The starting design was a 67-residue helical minibinder that laid its first helix across an ArpU family transcriptional regulator from Companilactobacillus. All structures and binding effects described here were computed; none were measured.

Target sequence: MGLFPELNEDQTIKNVKYYFEHEFPRLKARAHMDITSIQSPSFENVGSAGNTINTQENKVMDQLRAQELVVATYKTIKNCPDDYRYKTILKYRYLYGQSNIDTMEVAGYASTRYNECKNNACLYFAEAFADYYTMQVFI

Starting binder: SESSWERYQRLLFEIRFKYPSAEEAADALIERIEGTKDPEEAREIARFALAQFPFNQRVRERLAKYQ

In silico complex, binder last:
Amino acid sequence: MGLFPELNEDQTIKNVKYYFEHEFPRLKARAHMDITSIQSPSFENVGSAGNTINTQENKVMDQLRAQELVVATYKTIKNCPDDYRYKTILKYRYLYGQSNIDTMEVAGYASTRYNECKNNACLYFAEAFADYYTMQVFI
Amino acid sequence: SESSWERYQRLLFEIRFKYPSAEEAADALIERIEGTKDPEEAREIARFALAQFPFNQRVRERLAKYQ
């Protein structure tokens, strides 16, 4: 065993792509979900009110947690270096929702270089985002 | 049908979403794995967790039995 565990880069990249493709849209939906139910009148009666109050509190906490993760995702991408177009690739591909082809054009890379830089951007994102959401996988 | 990796990702998402501290999330993950009735599923999910949290002593110690 070495001094530092070695990163499983392929699985880490897979986790980052899965986050952006499957989980981030759910977080965005939860961050905006159902503001009107939060504005509903509160109930103070003991038995039923206890369950109702806990349900409203859970909805608020769920929304706040989703908002925190969405904001952290934007900040992490904003703070990425762009020497190898990491910020540009992640922003256009995953925040603006552009295709890989359109993002390649913006980044100024051909397909092979784009794929290399996108993979490295995902690895950078996983490390920078680790305190919010664990994506890194080790050998 | 959903792979074990996809089931693990959904579990991790809900745990990390509900438990903002890494320590609380790791404890919840361990509890869910130890509560999994299908021993083969518990082993598969534990292997994913051990690979993702190699520095977490509680994960290493509590989940080592699934190795």

Along that helix, Trp5 and Gln9 both met the target's Asn15 and Tyr18. The binder's Phe13 and Phe17 sat around target Leu27, its Glu14 formed salt bridges with target Arg26 and Arg30, and its Arg16 reached target Tyr132 and Tyr133. A second patch, binder residues 51 to 55 at the end of helix 3 and in the following loop, lay mainly along the target's C-terminal tail.

The first trial changed Phe13 to Tyr, and predicted binding weakened relative to the starting design. Phe13 had nestled among the target's Glu23, Arg26, Leu27 and Tyr133, whereas the variant could not be placed reliably. Tyrosine adds only a hydroxyl, so this spot may lack the room or a hydrogen-bond partner for one.

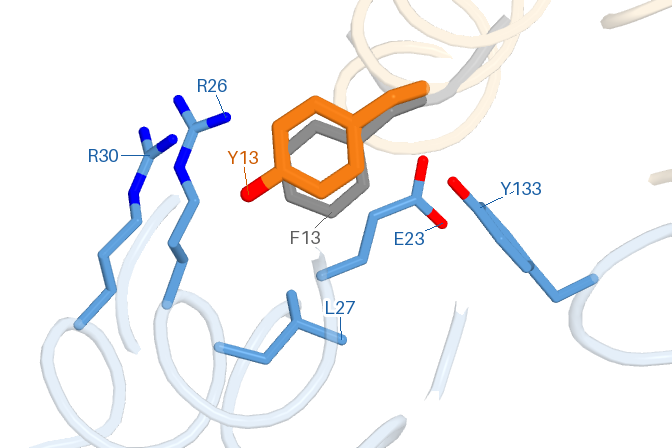
Phe13 to Tyr, with the old side chain gray, the new one orange, and target residues including Glu23, Leu27 and Tyr133 blue. In every panel, a dashed line is a polar contact in that particular model; the text follows the consensus of the predictions, so the two can differ.

With Gln9 to Arg, modelled affinity was higher than for the parent sequence, meaning the best design so far. Glutamine had hydrogen-bonded to target Asn15. Arginine gave that up but stayed against target Tyr18, adding a salt bridge to Glu23, packing with Tyr133 and a hydrogen bond to the Thr134 backbone. Its length and positive charge probably suited this site, even though binder Glu14 lost its bridge to target Arg26. Arg9 was carried forward.

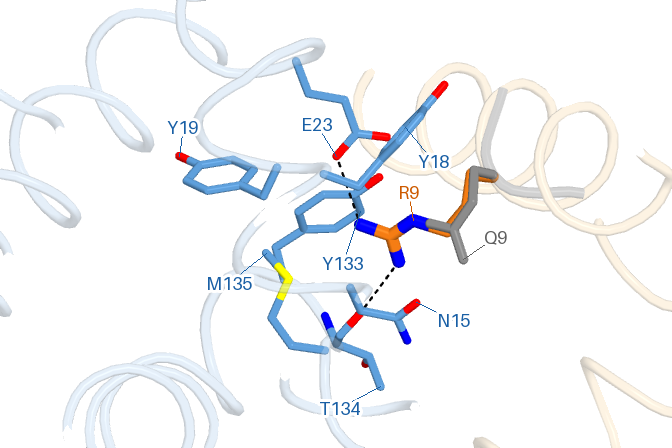
Gln9 to Arg beside target Asn15, Tyr18, Glu23, Tyr133 and Thr134.

Computationally, the binder carrying Phe13 to Val bound far less favorably than the parent sequence. No dependable pose emerged. Valine is hydrophobic but short, and probably could not span the space between target Leu27 and Tyr133 as the ring had.

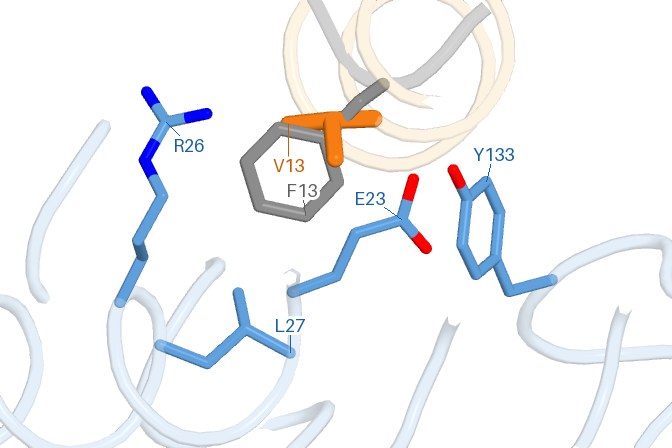
Phe13 to Val, laid onto the parent pose near target Glu23, Arg26, Leu27 and Tyr133.

When Lys18 to Gln, Ala51 to Leu and Gln52 to Met were made together, recognition of the target was predicted to deteriorate sharply. Lys18 had only grazed target Arg65, while Ala51 and Gln52 had hydrogen-bonded to the target backbone at Phe138 and Gln136, respectively. The variant's position was uncertain. Methionine lacks glutamine's amide and leucine might crowd the tail, but no single replacement could be blamed.

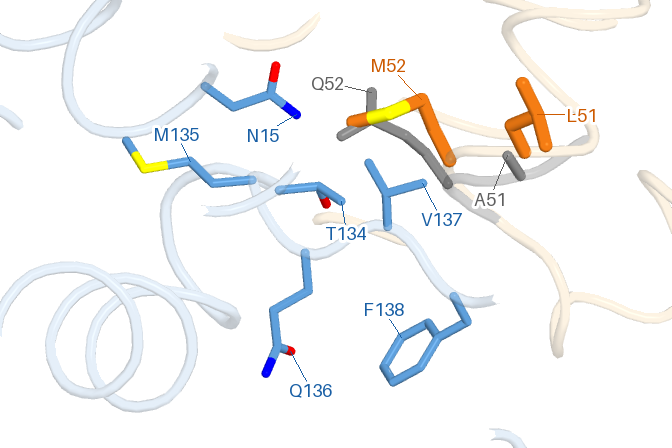
Gln52 to Met and Ala51 to Leu, with target Thr134 through Phe138.

For Trp5 to Arg, the prediction was much weaker binding than the parent sequence. Tryptophan had rested against target Tyr18, and with arginine the binder found no convincing fit. A flexible, charged chain was probably a poor substitute for a broad aromatic face.

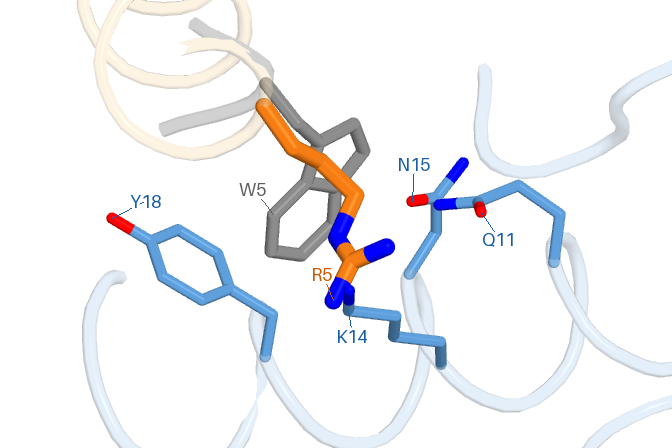
Trp5 to Arg, overlaid on the parent pose by target Lys14, Asn15 and Tyr18.

The Arg9 to Val variant had far lower computed affinity than the parent sequence. Valine has neither the charge to pair with target Glu23 nor a side-chain donor for the Thr134 backbone. Those missing abilities, along with its short reach, may explain why the complex was left poorly defined.

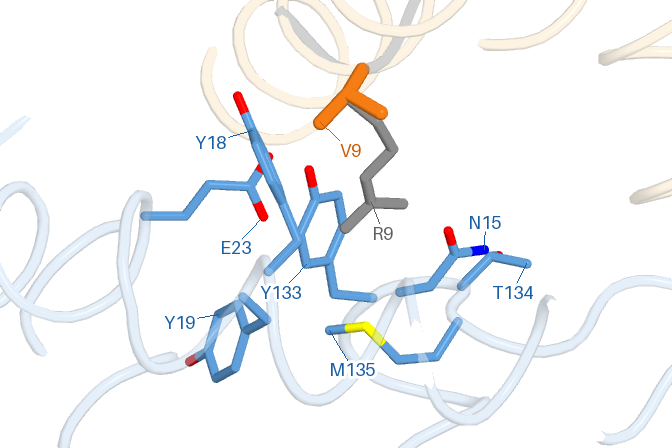
Arg9 to Val on the parent pose, with target Tyr18, Glu23, Tyr133 and Thr134.

In the model, a binder combining Arg16 to Leu, Phe17 to Ala and Phe53 to Tyr bound much less favorably than the parent sequence. Arg16 had hydrogen-bonded to the backbone of target Tyr132, Phe17 had covered target Leu27, Arg30, Arg65 and Ala66, and Phe53 had touched target Thr134. With all three altered and no trustworthy pose, their effects could not be separated.

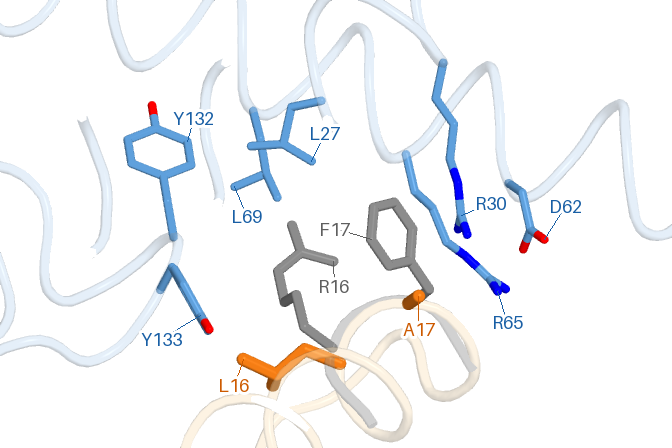
Phe17 to Ala and Arg16 to Leu on the parent pose, near target Leu27, Arg65, Tyr132 and Tyr133.

With Trp5 to Tyr, Ala22 to Pro and Gln57 to Glu, recognition of the target was expected to improve greatly. Where the parent's tryptophan had touched only target Tyr18, tyrosine also packed against Lys14 and hydrogen-bonded to Asn15. A ring with a polar tip plausibly suited that mixed surface. Elsewhere, binder Gln52 gained a hydrogen bond to the target's Thr134 backbone, while binder Arg9 let go of Thr134 and Tyr133.

Binder positions 22 and 57, in helices 2 and 4, made no lasting target contact before or after, though they might have influenced the fold or overall charge. The gain therefore belonged to the group, and all three were kept.

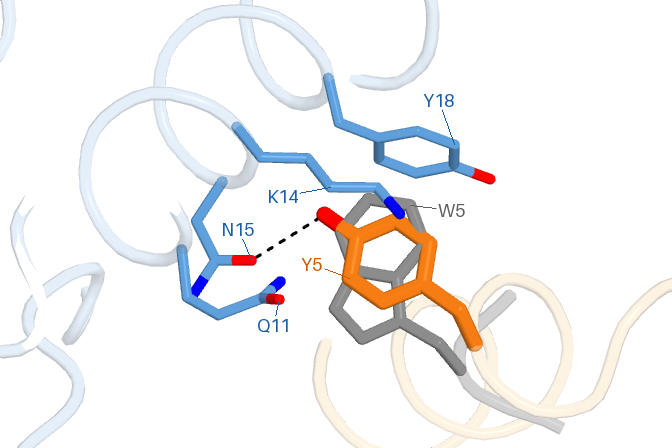
Trp5 to Tyr among target Gln11, Lys14, Asn15 and Tyr18.

The next trial combined Tyr5 to Leu, Phe17 to Leu and Phe55 to Tyr, and predicted binding weakened greatly relative to the parent sequence. Leu5 lost tyrosine's contacts and merely brushed target Gln11, and binder Arg9 lost its salt bridge to target Glu23. Leu17 still met target Arg30 and Ala66, while Tyr55 touched target Phe4 as well as Pro5. The losses around position 5 offered a plausible cause, though the trial did not isolate it.

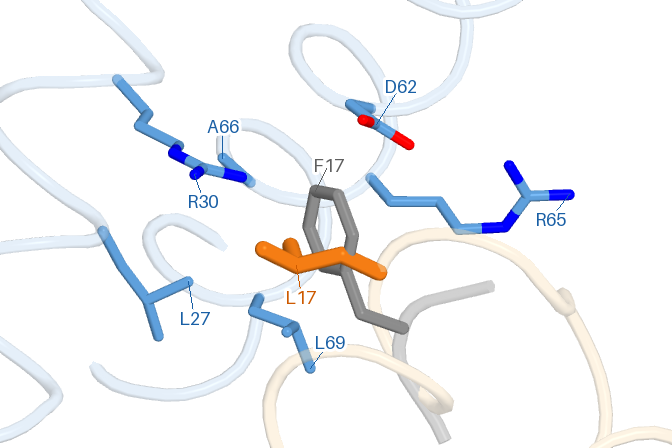
Phe17 to Leu with target Leu27, Arg30, Arg65 and Ala66.

Returning Arg9 to Gln gave far lower modelled affinity than the parent sequence. Arginine had been lying against target Asn15 and Tyr18 and pairing with Glu23. Neutral glutamine left the binder without a reliable placement, suggesting that the charge pair still mattered in this newer background.

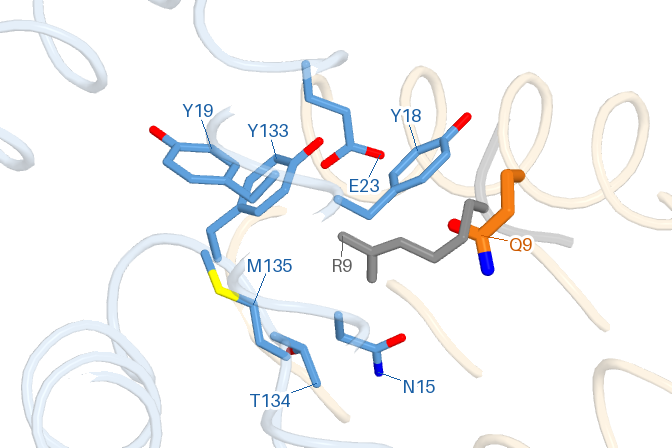
Arg9 to Gln near target Asn15, Tyr18 and Glu23.

Computationally, the binder carrying Tyr5 to Ile bound far less favorably than the parent sequence. Its docking became uncertain. Isoleucine offers no flat ring for target Lys14 and Tyr18 and no hydroxyl for Asn15, so hydrophobicity alone seemed insufficient here.

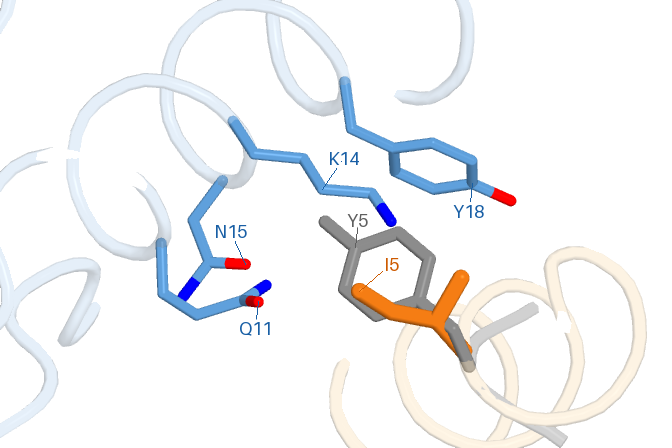
Tyr5 to Ile, placed on the parent pose beside target Lys14, Asn15 and Tyr18.

Once Arg16 was changed to Tyr, recognition was predicted to deteriorate badly. Arginine had leaned on target Tyr133 while hydrogen-bonding to the Tyr132 backbone, and the variant gave no clear binding mode. A rigid ring probably could not reproduce the reach and angle of that long, flexible donor.

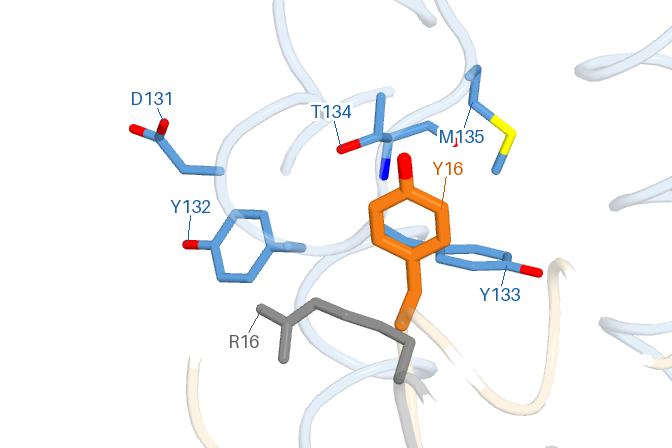
Arg16 to Tyr on the parent pose, alongside target Asp131 through Met135.

For Phe17 to Ala alone, the computed verdict was much weaker binding than the parent sequence. The ring had occupied a site lined by target Leu27, Arg30, Asp62, Arg65 and Ala66. A lone methyl group would leave most of that surface uncovered, a likely reason the model could not settle on a pose.

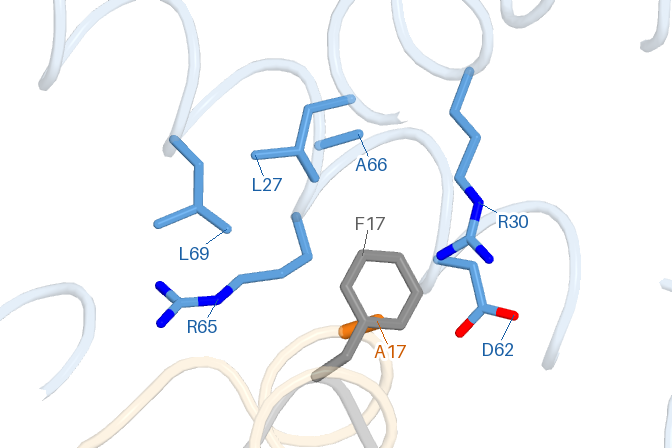
Phe17 to Ala amid target Leu27, Arg30, Asp62, Arg65 and Ala66.

The Tyr5 to Asp variant had far lower predicted affinity than the parent sequence. Aspartate might seem a natural partner for target Lys14, but no credible complex emerged. Tyrosine had packed against both that lysine and target Tyr18, and a small, strongly hydrated carboxylate probably could not replace that coverage.

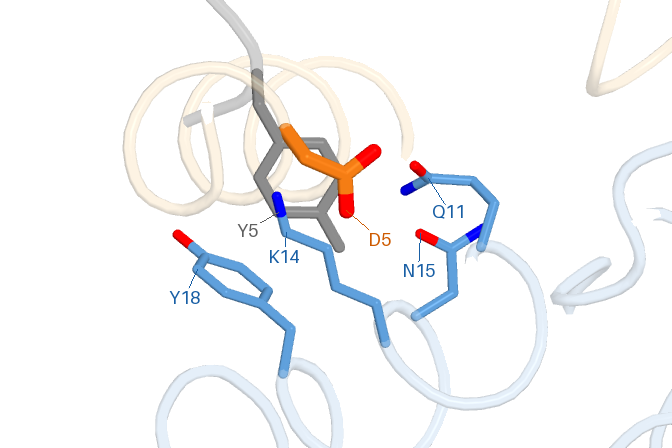
Tyr5 to Asp, superimposed on the parent pose with target Lys14, Asn15 and Tyr18.

A binder with Tyr5 to Leu, Phe13 to Val and Gln52 to Glu was computed to bind much less favorably than the parent sequence. It lacked two rings that had met target Tyr18 and Leu27, and could not be positioned with confidence. Gln52 had hydrogen-bonded to the target backbone at Thr134 and Gln136, and charged glutamate has no side-chain donor. Val13 had already fared poorly alone, however, so the cost of Glu52 remained unknown.

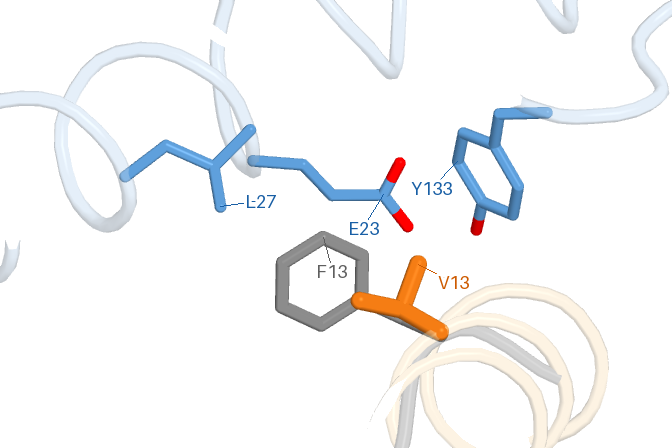
Phe13 to Val on the parent pose, facing target Glu23, Leu27 and Tyr133.

With Arg9 to Leu, Phe13 to Val and Phe17 to Ala, recognition was expected to deteriorate steeply. These removed the charge facing target Glu23 and shrank both side chains around target Leu27, leaving no well-defined pose. That agreed with the single trials of Val13 and Ala17, but revealed little about Leu9 itself.

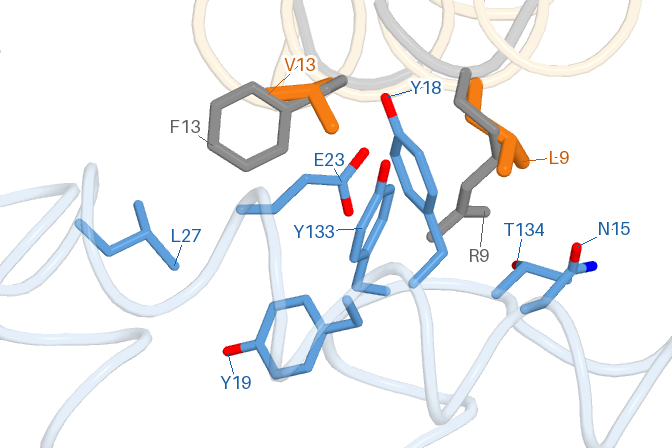
Arg9 to Leu and Phe13 to Val, laid onto the parent pose near target Tyr18, Glu23, Leu27 and Tyr133.

For Phe17 to Leu alone, predicted binding improved relative to the parent sequence. Leucine stayed against target Leu27, Arg30 and Arg65, dropped the contacts with Asp62 and Ala66, and hydrogen-bonded to Arg65 through its own backbone. It may have supplied enough hydrophobic bulk while letting the helix sit more comfortably. Leu17 was kept. Its earlier poor showing alongside Leu5 and Tyr55 therefore probably came from those partners or from the combination.

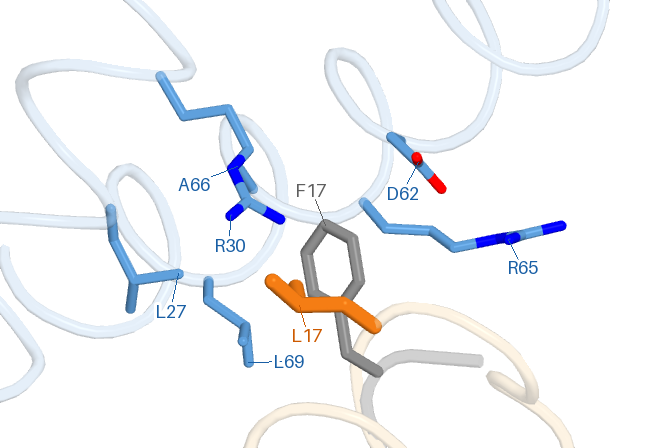
Phe17 to Leu surrounded by target Leu27, Arg30, Asp62, Arg65 and Ala66.

The Leu17 to Ser variant had much lower modelled affinity than the parent sequence. No reliable arrangement was found. Small, polar serine probably could not cover target Leu27 or the hydrocarbon stretches of Arg30 and Arg65, echoing the alanine result.

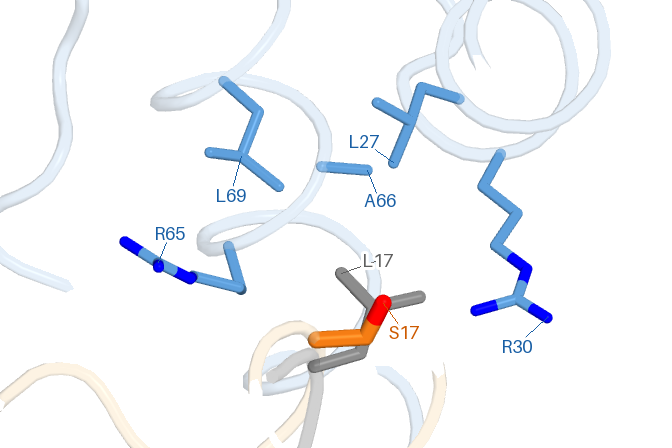
Leu17 to Ser next to target Leu27, Arg30 and Arg65.

The best design overall carried Trp5 to Tyr, Gln9 to Arg, Phe17 to Leu, Ala22 to Pro and Gln57 to Glu. It was predicted to bind far better than the start, with a confidently modelled interface.

Final binder: SESSYERYRRLLFEIRLKYPSPEEAADALIERIEGTKDPEEAREIARFALAQFPFNERVRERLAKYQ

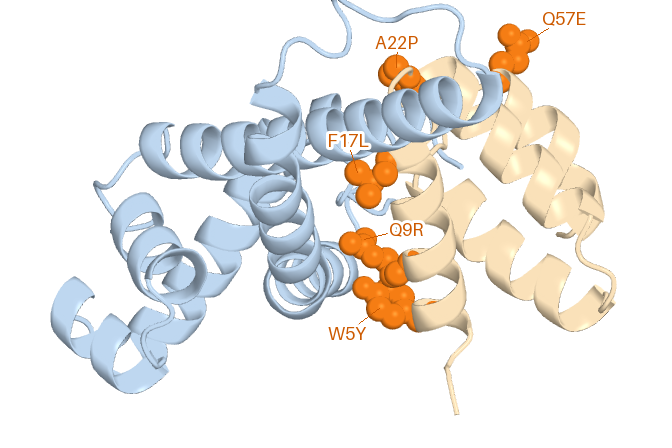
The whole final complex, with the target pale blue, the binder pale orange and the side chains that differ from the start as orange spheres.

For this target, the predictions favored a particular row of side chains along the binder's first helix. Position 5 did best with an aromatic ring able to hydrogen-bond, facing target Lys14, Asn15 and Tyr18. Position 9 favored arginine, long enough to pair with target Glu23, and position 13 favored phenylalanine against target Leu27 and Tyr133. Arginine suited position 16, where it held the target's Tyr132 backbone and, in the final model, formed a salt bridge with Glu68. Position 17 needed hydrophobic bulk, with leucine ahead of phenylalanine. In the second patch, binder Ala51 and Gln52 hydrogen-bonded to the backbone of the target's tail, although neither was tested alone.

The predictions argued against aliphatic or charged residues at binder position 5, shorter neutral ones at 9, valine or tyrosine at 13, tyrosine at 16, and anything as small as alanine or serine at 17.